Minibinder variants against DNA polymerase III subunit chi

The target is DNA polymerase III subunit chi from Alphaproteobacteria.

Target sequence: MTDVRFYHLTRTRLEDALPVMLGRTLERGGRAVVRLATPARLKALDEWLWTFDDAAFIPHGSEGGQHAADQPVWLTLGEDNPAGAGFLFVGEGAELAGFEAFEVCAVLFDGRVEEAVARARSQWAAVKAAAEAKEPASEAPHALSYWQQNDRGGWVQAQ

Starting binder sequence: QPKSSEDLPRIVAEAKKLEPILKADRGDPEAKLKKKRLKELYQLIYDGKITQEQFEKKFKEIQ

The predicted pose of the binder on its target:
């Protein structure tokens, strides 16, 4: 059973929200996979996680380095999860296939881009349909929630 | 041989102890230098250029 959360970005970008979410994951002793759609986006985020906040430390790795099985944050274009992370973060345009193997799946999308909203709605519908197809009445196979940024950039559950 | 298993998560847990210090001294040039050195050490062990023992020794020097 996976807790699937959709994060509708309205005031900030993925690069602003994701480092905070990763930091909280690490504070809980958790590990994360971040899926990105392109090599350029992966490279940009790799560099940004070191520099976004002088006082923050979000250690991470990707294919080509060592200690993949021990990385607390793993950046990838694929479905690999070498450290057995429980948290999946899905960036814009990336696939959520195989999310069932994770405890939490967070989908982040730019609510100001119509194509991103349409893709997120399609992904939402697919997760909801998968959850409903697995009926035991008292236990949904996946929890599903939808979060929007408020005027201060915080998160408010809308569904 | 050794010791407890080599474990990057243990190294990460120790290095995270620097975060409160970095936050308390935000903007201090020494705190910025400690962060830069920590990033460099992490990249060295990630690239396989130093061992866990070498990382831990150098990390103590940053604190």

All structures and binding outcomes here are computed predictions, and none has been measured.

The first variant makes the replacement E19L in helix 1 of the starting binder. On this prediction, it would make binding weaker. Binder E19 rests against target A56 and hydrogen-bonds to the backbone of target F57. Leucine's side chain cannot form that bond, which may account for the loss, although the variant has no reliable bound model. The starting design remains the running best.

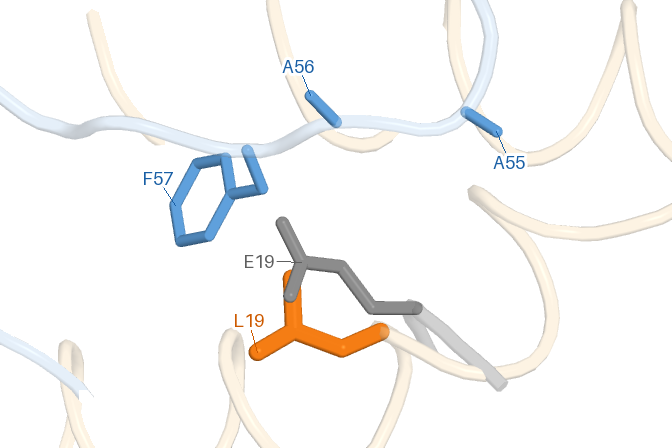
E19L laid onto the earlier design's pose, with the old side chain in gray, the new one in orange and target A55, A56 and F57 in blue. Dashes in these pictures mark polar contacts in a single prediction; the text counts only contacts that most of the models share.

Once V12L is introduced into helix 1, the design becomes a weaker binder in the prediction. Binder V12 sits against target P59 and P72. Leucine is also hydrophobic but reaches farther, so it may crowd these prolines. Its placement is too uncertain to confirm this, and V12 stays.

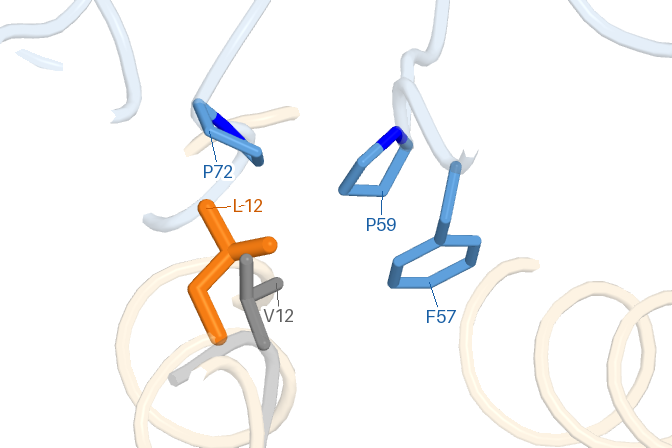
V12L laid onto the earlier design's pose, beside target F57, P59 and P72.

K23W with K39Y: predicted binding deteriorates versus the running best. Binder K23, in helix 1, touches target A55, while K39, in helix 2, lies against target W50. Aromatic rings may fit these places less easily than flexible lysines do, but no dependable pose emerges and the effects of the replacements cannot be separated. Neither is kept.

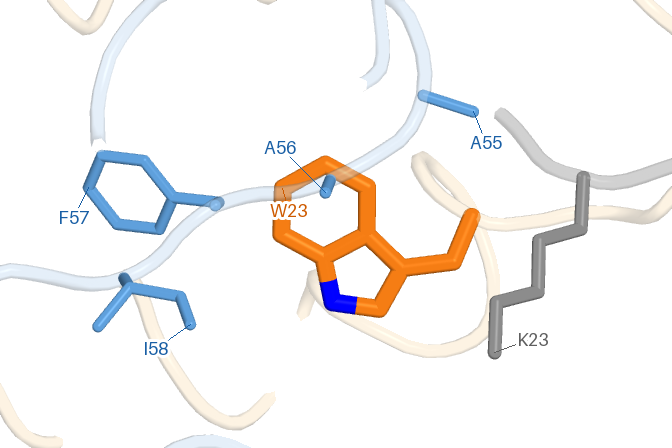
K23W with target A55, A56, F57 and I58.

Versus the running best, the Y46L variant is probably the stronger binder, by a wide margin. Binder Y46, in helix 2, lies against target G61, G65, Q66 and Q71 and hydrogen-bonds to the backbone of S62 and G65. Leucine gives up those contacts, keeps the backbone-to-backbone bond with target Q66 and settles against H67. Elsewhere, binder K35 gains packing against target W50, and binder K39 forms a salt bridge with target E47. The smaller side chain may let helix 2 seat better, outweighing the contacts that tyrosine makes locally. Y46L is carried forward in the new running best.

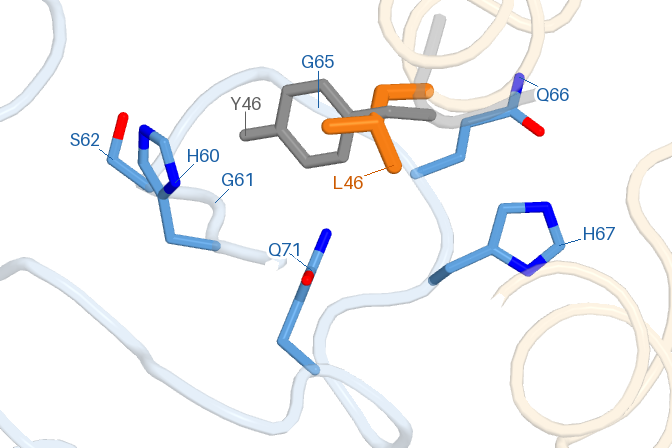
Y46L with target H60, G61, S62, G65, Q66, H67 and Q71.

Of the two, the running best and the variant with S5N and E19R, the better predicted binder is the running best, by far. Binder S5 has a backbone hydrogen bond with target D70, and E19 both touches target F57 and bonds to its backbone. Arginine reverses the charge at 19 and swaps a hydrogen-bond acceptor for a donor, a plausible cost. With no trustworthy pose and S5N also present, the cause remains open. Both replacements are dropped.

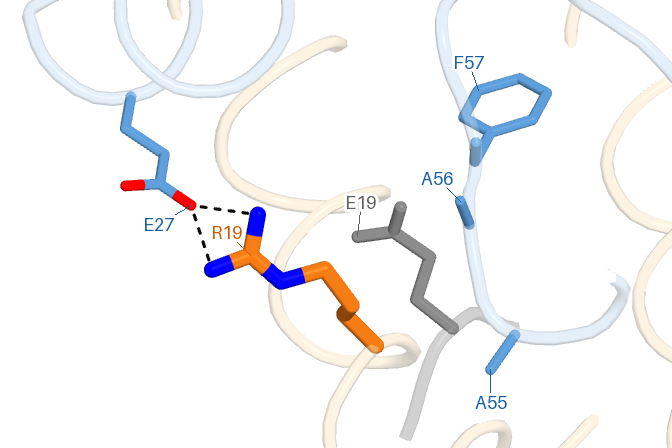
E19R with target E27, A55, A56 and F57.

K35A is a large predicted loss for binding. From helix 2, binder K35 hydrogen-bonds to the backbone of target W50, D53 and A56 and leans on W50. Alanine only grazes target D54 and A55. Binder K39 takes over the bonds to W50 and D53, while binder L22 and K32 lose their packing against target A55 and D54, respectively. An amine among these backbone carbonyls appears to anchor the target loop, and supplying it from position 39 seems a poor substitute. K35 is retained.

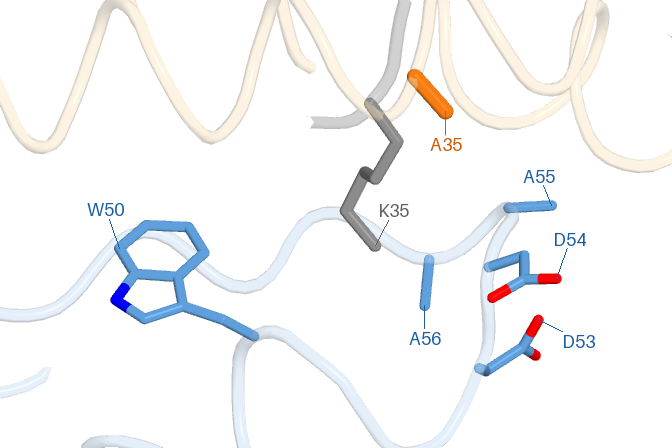
K35A with target W50, D53, D54, A55 and A56.

On this prediction, L8F together with L33E would make binding much weaker. Binder L8, in helix 1, nestles against target H67, D70 and Q71, whereas L33, in helix 2, has no consistent contact with the target. Phenylalanine might be too bulky at 8, or glutamate at 33 might disturb the binder's own fold. The complex is too poorly defined to tell, and the running best stands.

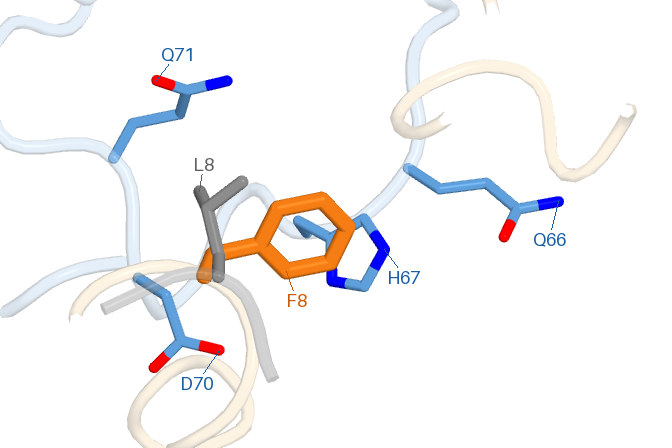
L8F laid onto the earlier design's pose, beside target Q66, H67, D70 and Q71.

Once V12L is introduced into the design carrying L46, the binder is expected to become much weaker. Binder V12 now contacts target P59, and the leucine variant again cannot be placed reliably. A loss with either tyrosine or leucine at 46 suggests a local problem, such as limited room beside the proline. Valine stays.

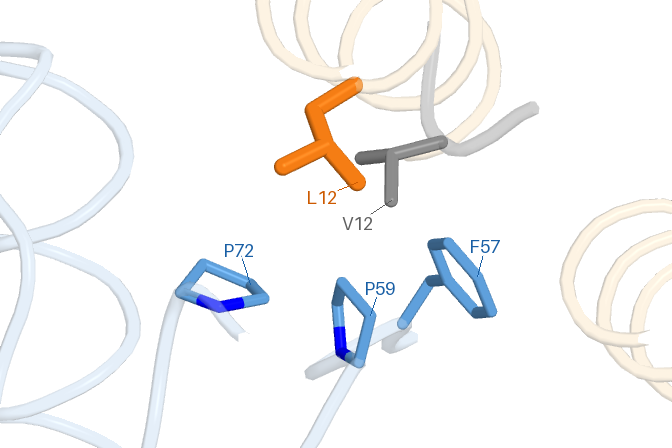
V12L with target F57, P59 and P72.

L38E: computed binding deteriorates sharply versus the running best. Binder L38, in helix 2, presses against target F57. Glutamate makes only glancing contact with target W50, D54, A56 and F57, and the binder adopts a different pose. A carboxylate is costly to bury beside a phenyl ring and may also be repelled by D54, so the result suggests that this position needs a nonpolar side chain. L38 is kept.

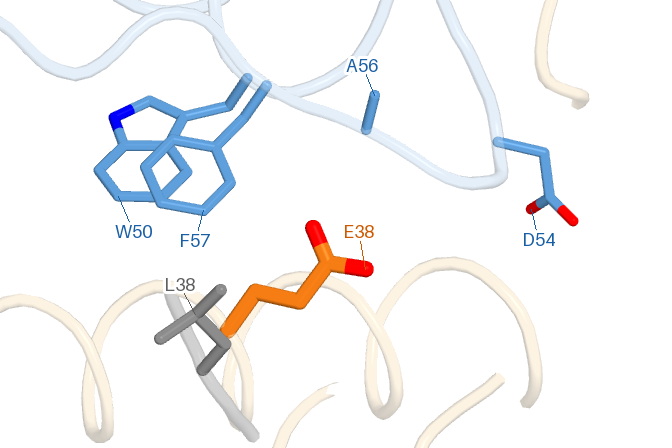
L38E with target W50, D54, A56 and F57.

Versus the running best, the variant with E19F and L46R is probably the weaker binder. Binder F19 spreads over target A55, A56 and F57 but lacks glutamate's bond to the F57 backbone. Binder R46 keeps the backbone bond with target Q66 and exchanges the H67 contact for a salt bridge with target D46, a bond to the H60 backbone and packing against G61. Binder K39 gains bonds to the target backbone, while L8, L22 and K32 each lose some packing. The new polar contacts may not repay the cost of shedding water, though neither replacement can be singled out. Both are set aside.

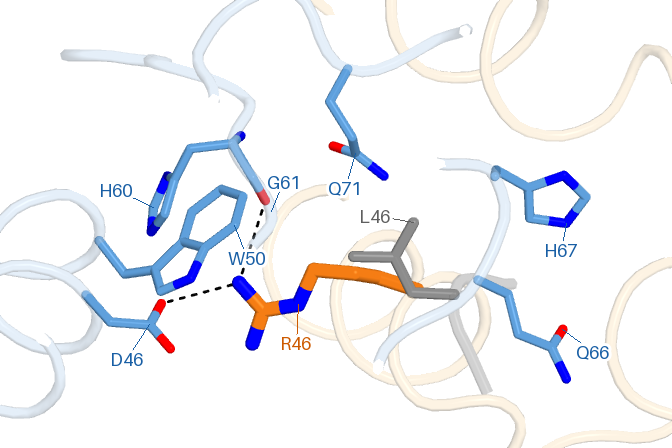
Binder replacement L46R with target D46, W50, H60, G61, Q66, H67 and Q71.

Between the running best and the K16M variant, the prediction strongly favors the running best. Binder K16, in helix 1, lies along target F57 and hydrogen-bonds to its backbone. Methionine has no amine to donate that bond and contacts target L26 instead. Binder E19 also loses its packing against F57 and ends up near the like-charged target E27. The lysine may therefore help position its neighbor and offset the local negative charge. K16 remains.

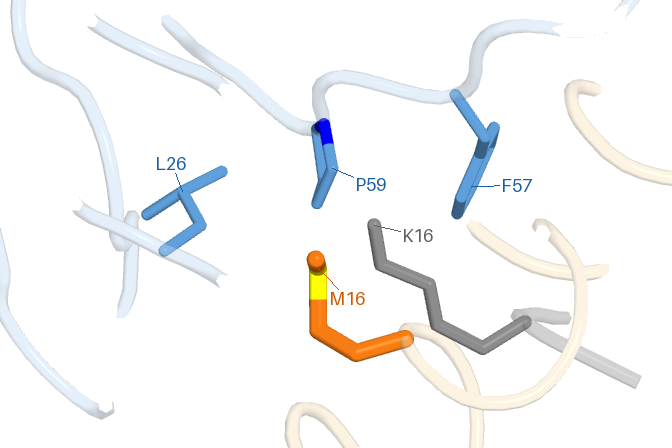
K16M with target L26, F57 and P59.

E19I combined with L46Y is a large loss for modelled binding. Binder I19 still touches target F57 but makes no bond to its backbone. Tyrosine at 46 regains its bonds to the backbone of target S62 and G65 and gives up leucine's contact with H67. Since this undoes the favorable Y46L, the reversal probably contributes, but the share due to E19I is unknown. Neither is carried forward.

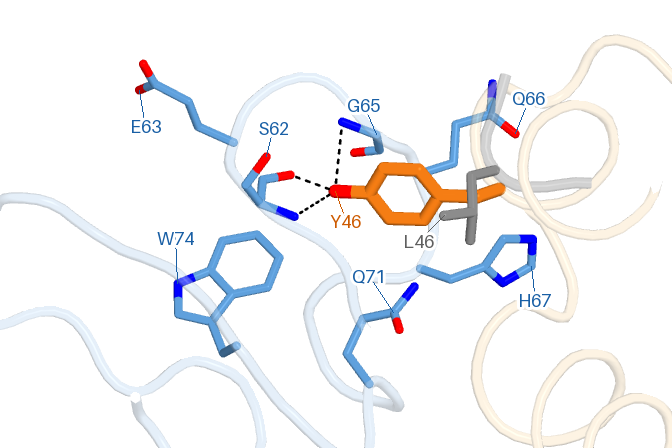
L46Y with target S62, E63, G65, Q66, H67, Q71 and W74.

On this prediction, S5F with V12I, both in helix 1, would make binding far weaker. Binder F5 lies against target A69 and D70, in place of the backbone hydrogen bond to D70, and I12 reaches target P72 as well as P59. Meanwhile, binder L8 loses contact with target H67 and Q71, and binder K39 loses its salt bridge to target E47. Extra bulk at either position could be shifting the binder at the expense of contacts elsewhere. The running best is unchanged.

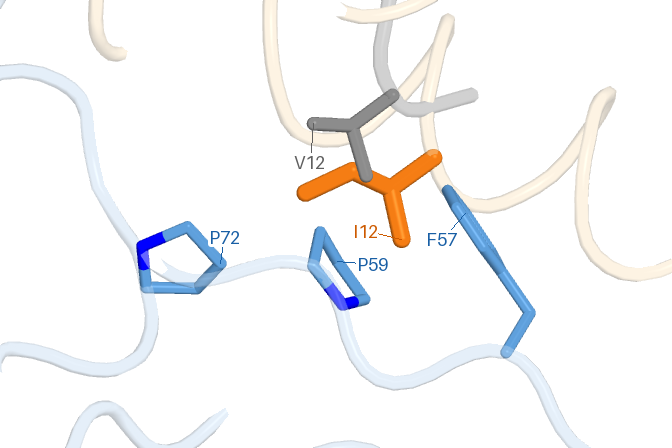
V12I with target F57, P59 and P72.

Once L38M is introduced, the design becomes a much weaker predicted binder. Methionine preserves the nonpolar character of binder L38, which meets target F57, but is longer, unbranched and more flexible. There is no reliable pose to explain the loss. Taken with L38E, it suggests that leucine's shape matters as well as its hydrophobicity, and leucine stays.

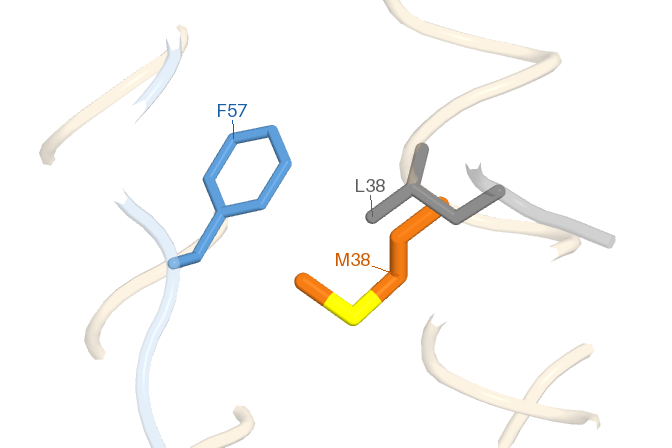
L38M with target F57.

L22V: predicted binding deteriorates greatly versus the running best. Binder L22, in helix 1, covers target A55. Valine is shorter and less suited to a helix, so it may fall short of the alanine or unsettle the binder locally. The bound arrangement is too uncertain to distinguish these possibilities. L22 is retained.

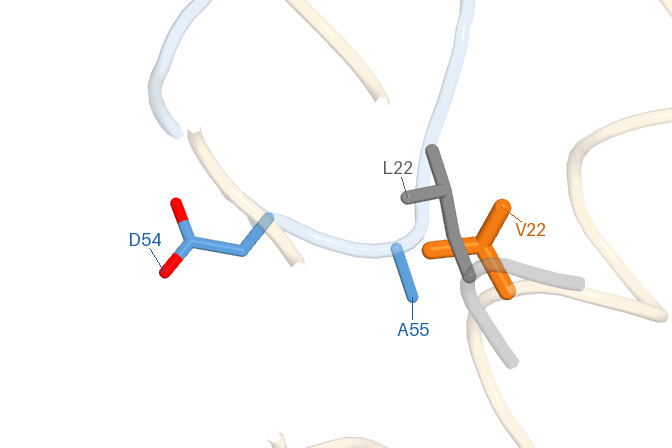
L22V with target D54 and A55.

Versus the running best, the variant with K3A and A15F is probably a far stronger binder. Binder K3, in the N-terminal loop, has no lasting target contact, and alanine there only brushes target H67. In helix 1, A15 touches only target F57, whereas phenylalanine extends across A55, A56 and F57. Binder I11 and V12 also come into contact with F57, and S5 gains a hydrogen bond to target D70, while L8 leaves target H67, D70 and Q71. Fuller burial of F57 is a plausible explanation, although no variant separates A15F from K3A. Both are carried forward in the new running best.

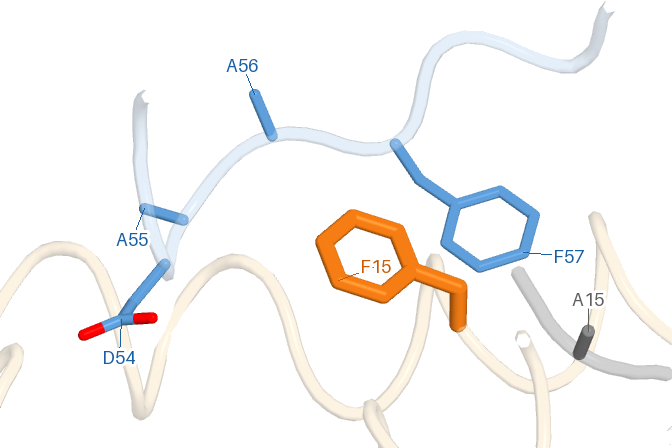
A15F with the old binder laid onto the new pose, beside target D54, A55, A56 and F57.

Of the two, the running best and the variant with I11D and F15W, the running best is expected to bind far better. Binder I11 and F15 both lie against target F57, and F15 also covers A55 and A56. Aspartate would bring a charge into this nonpolar cluster, and tryptophan may be too large for it. Either could be responsible, and the variant yields no credible pose. Neither replacement is kept.

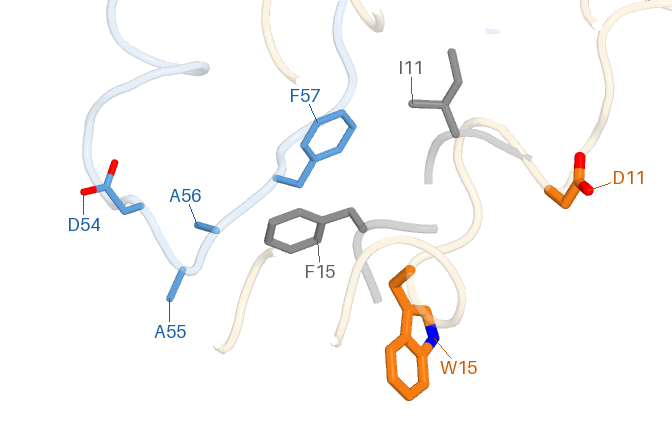
F15W and I11D laid onto the earlier design's pose, beside target D54, A55, A56 and F57.

The best design overall carries K3A, A15F and Y46L. It is predicted to bind far better than the start, and its interface is modelled with confidence.

Final binder sequence: QPASSEDLPRIVAEFKKLEPILKADRGDPEAKLKKKRLKELYQLILDGKITQEQFEKKFKEIQ

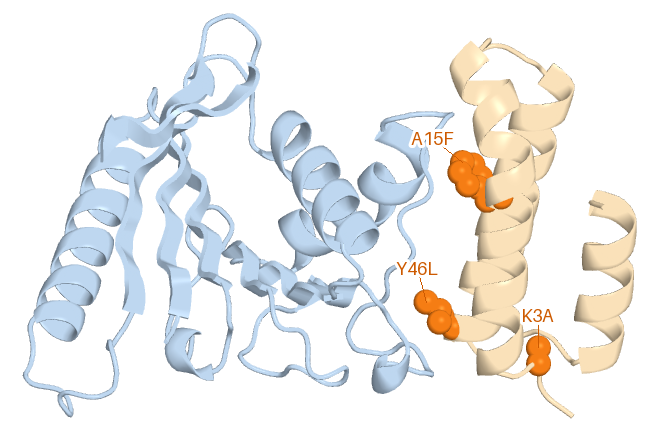
The whole final complex, with the target in pale blue, the binder in pale orange and the side chains that differ from the start as orange spheres.

The predictions favor a binder that encloses target F57 in well-fitted nonpolar side chains. Binder I11, V12, F15 and L38 do this, with V12 also meeting target P59 and L22 covering target D54 and A55. Beside this cluster, the favored design presents positive charge: binder K35 bonds to the backbone of target W50, D53, D54 and A56, while binder R26 and K32 form salt bridges with D53 and D54, respectively. Farther along, binder K39 and Y42 rest on target W50, Y42 bonds to target Q71, and S5 bonds to target D70. Binder R26, K32 and Y42 are never varied, so their roles rest on the modelled structure alone. At binder position 46, leucine against target H67 is preferred to tyrosine, despite tyrosine's extra hydrogen bonds. Lysine at 16 and glutamate at 19 are favored in the earlier designs, where they bond to the F57 backbone, although neither is among the final contacts.

The predictions argue against removing the amine at binder position 35, putting glutamate or methionine at 38, enlarging V12 to leucine, or shortening L22 to valine. Aromatic residues at 5, 8, 19, 23 and 39, tryptophan at 15 and aspartate at 11 appear only in losing pairs, so the case against each is less certain. Around target F57 and its loop, the predictions favor a close match in shape, and even swapping one hydrophobic side chain for a similar one can carry a large predicted cost.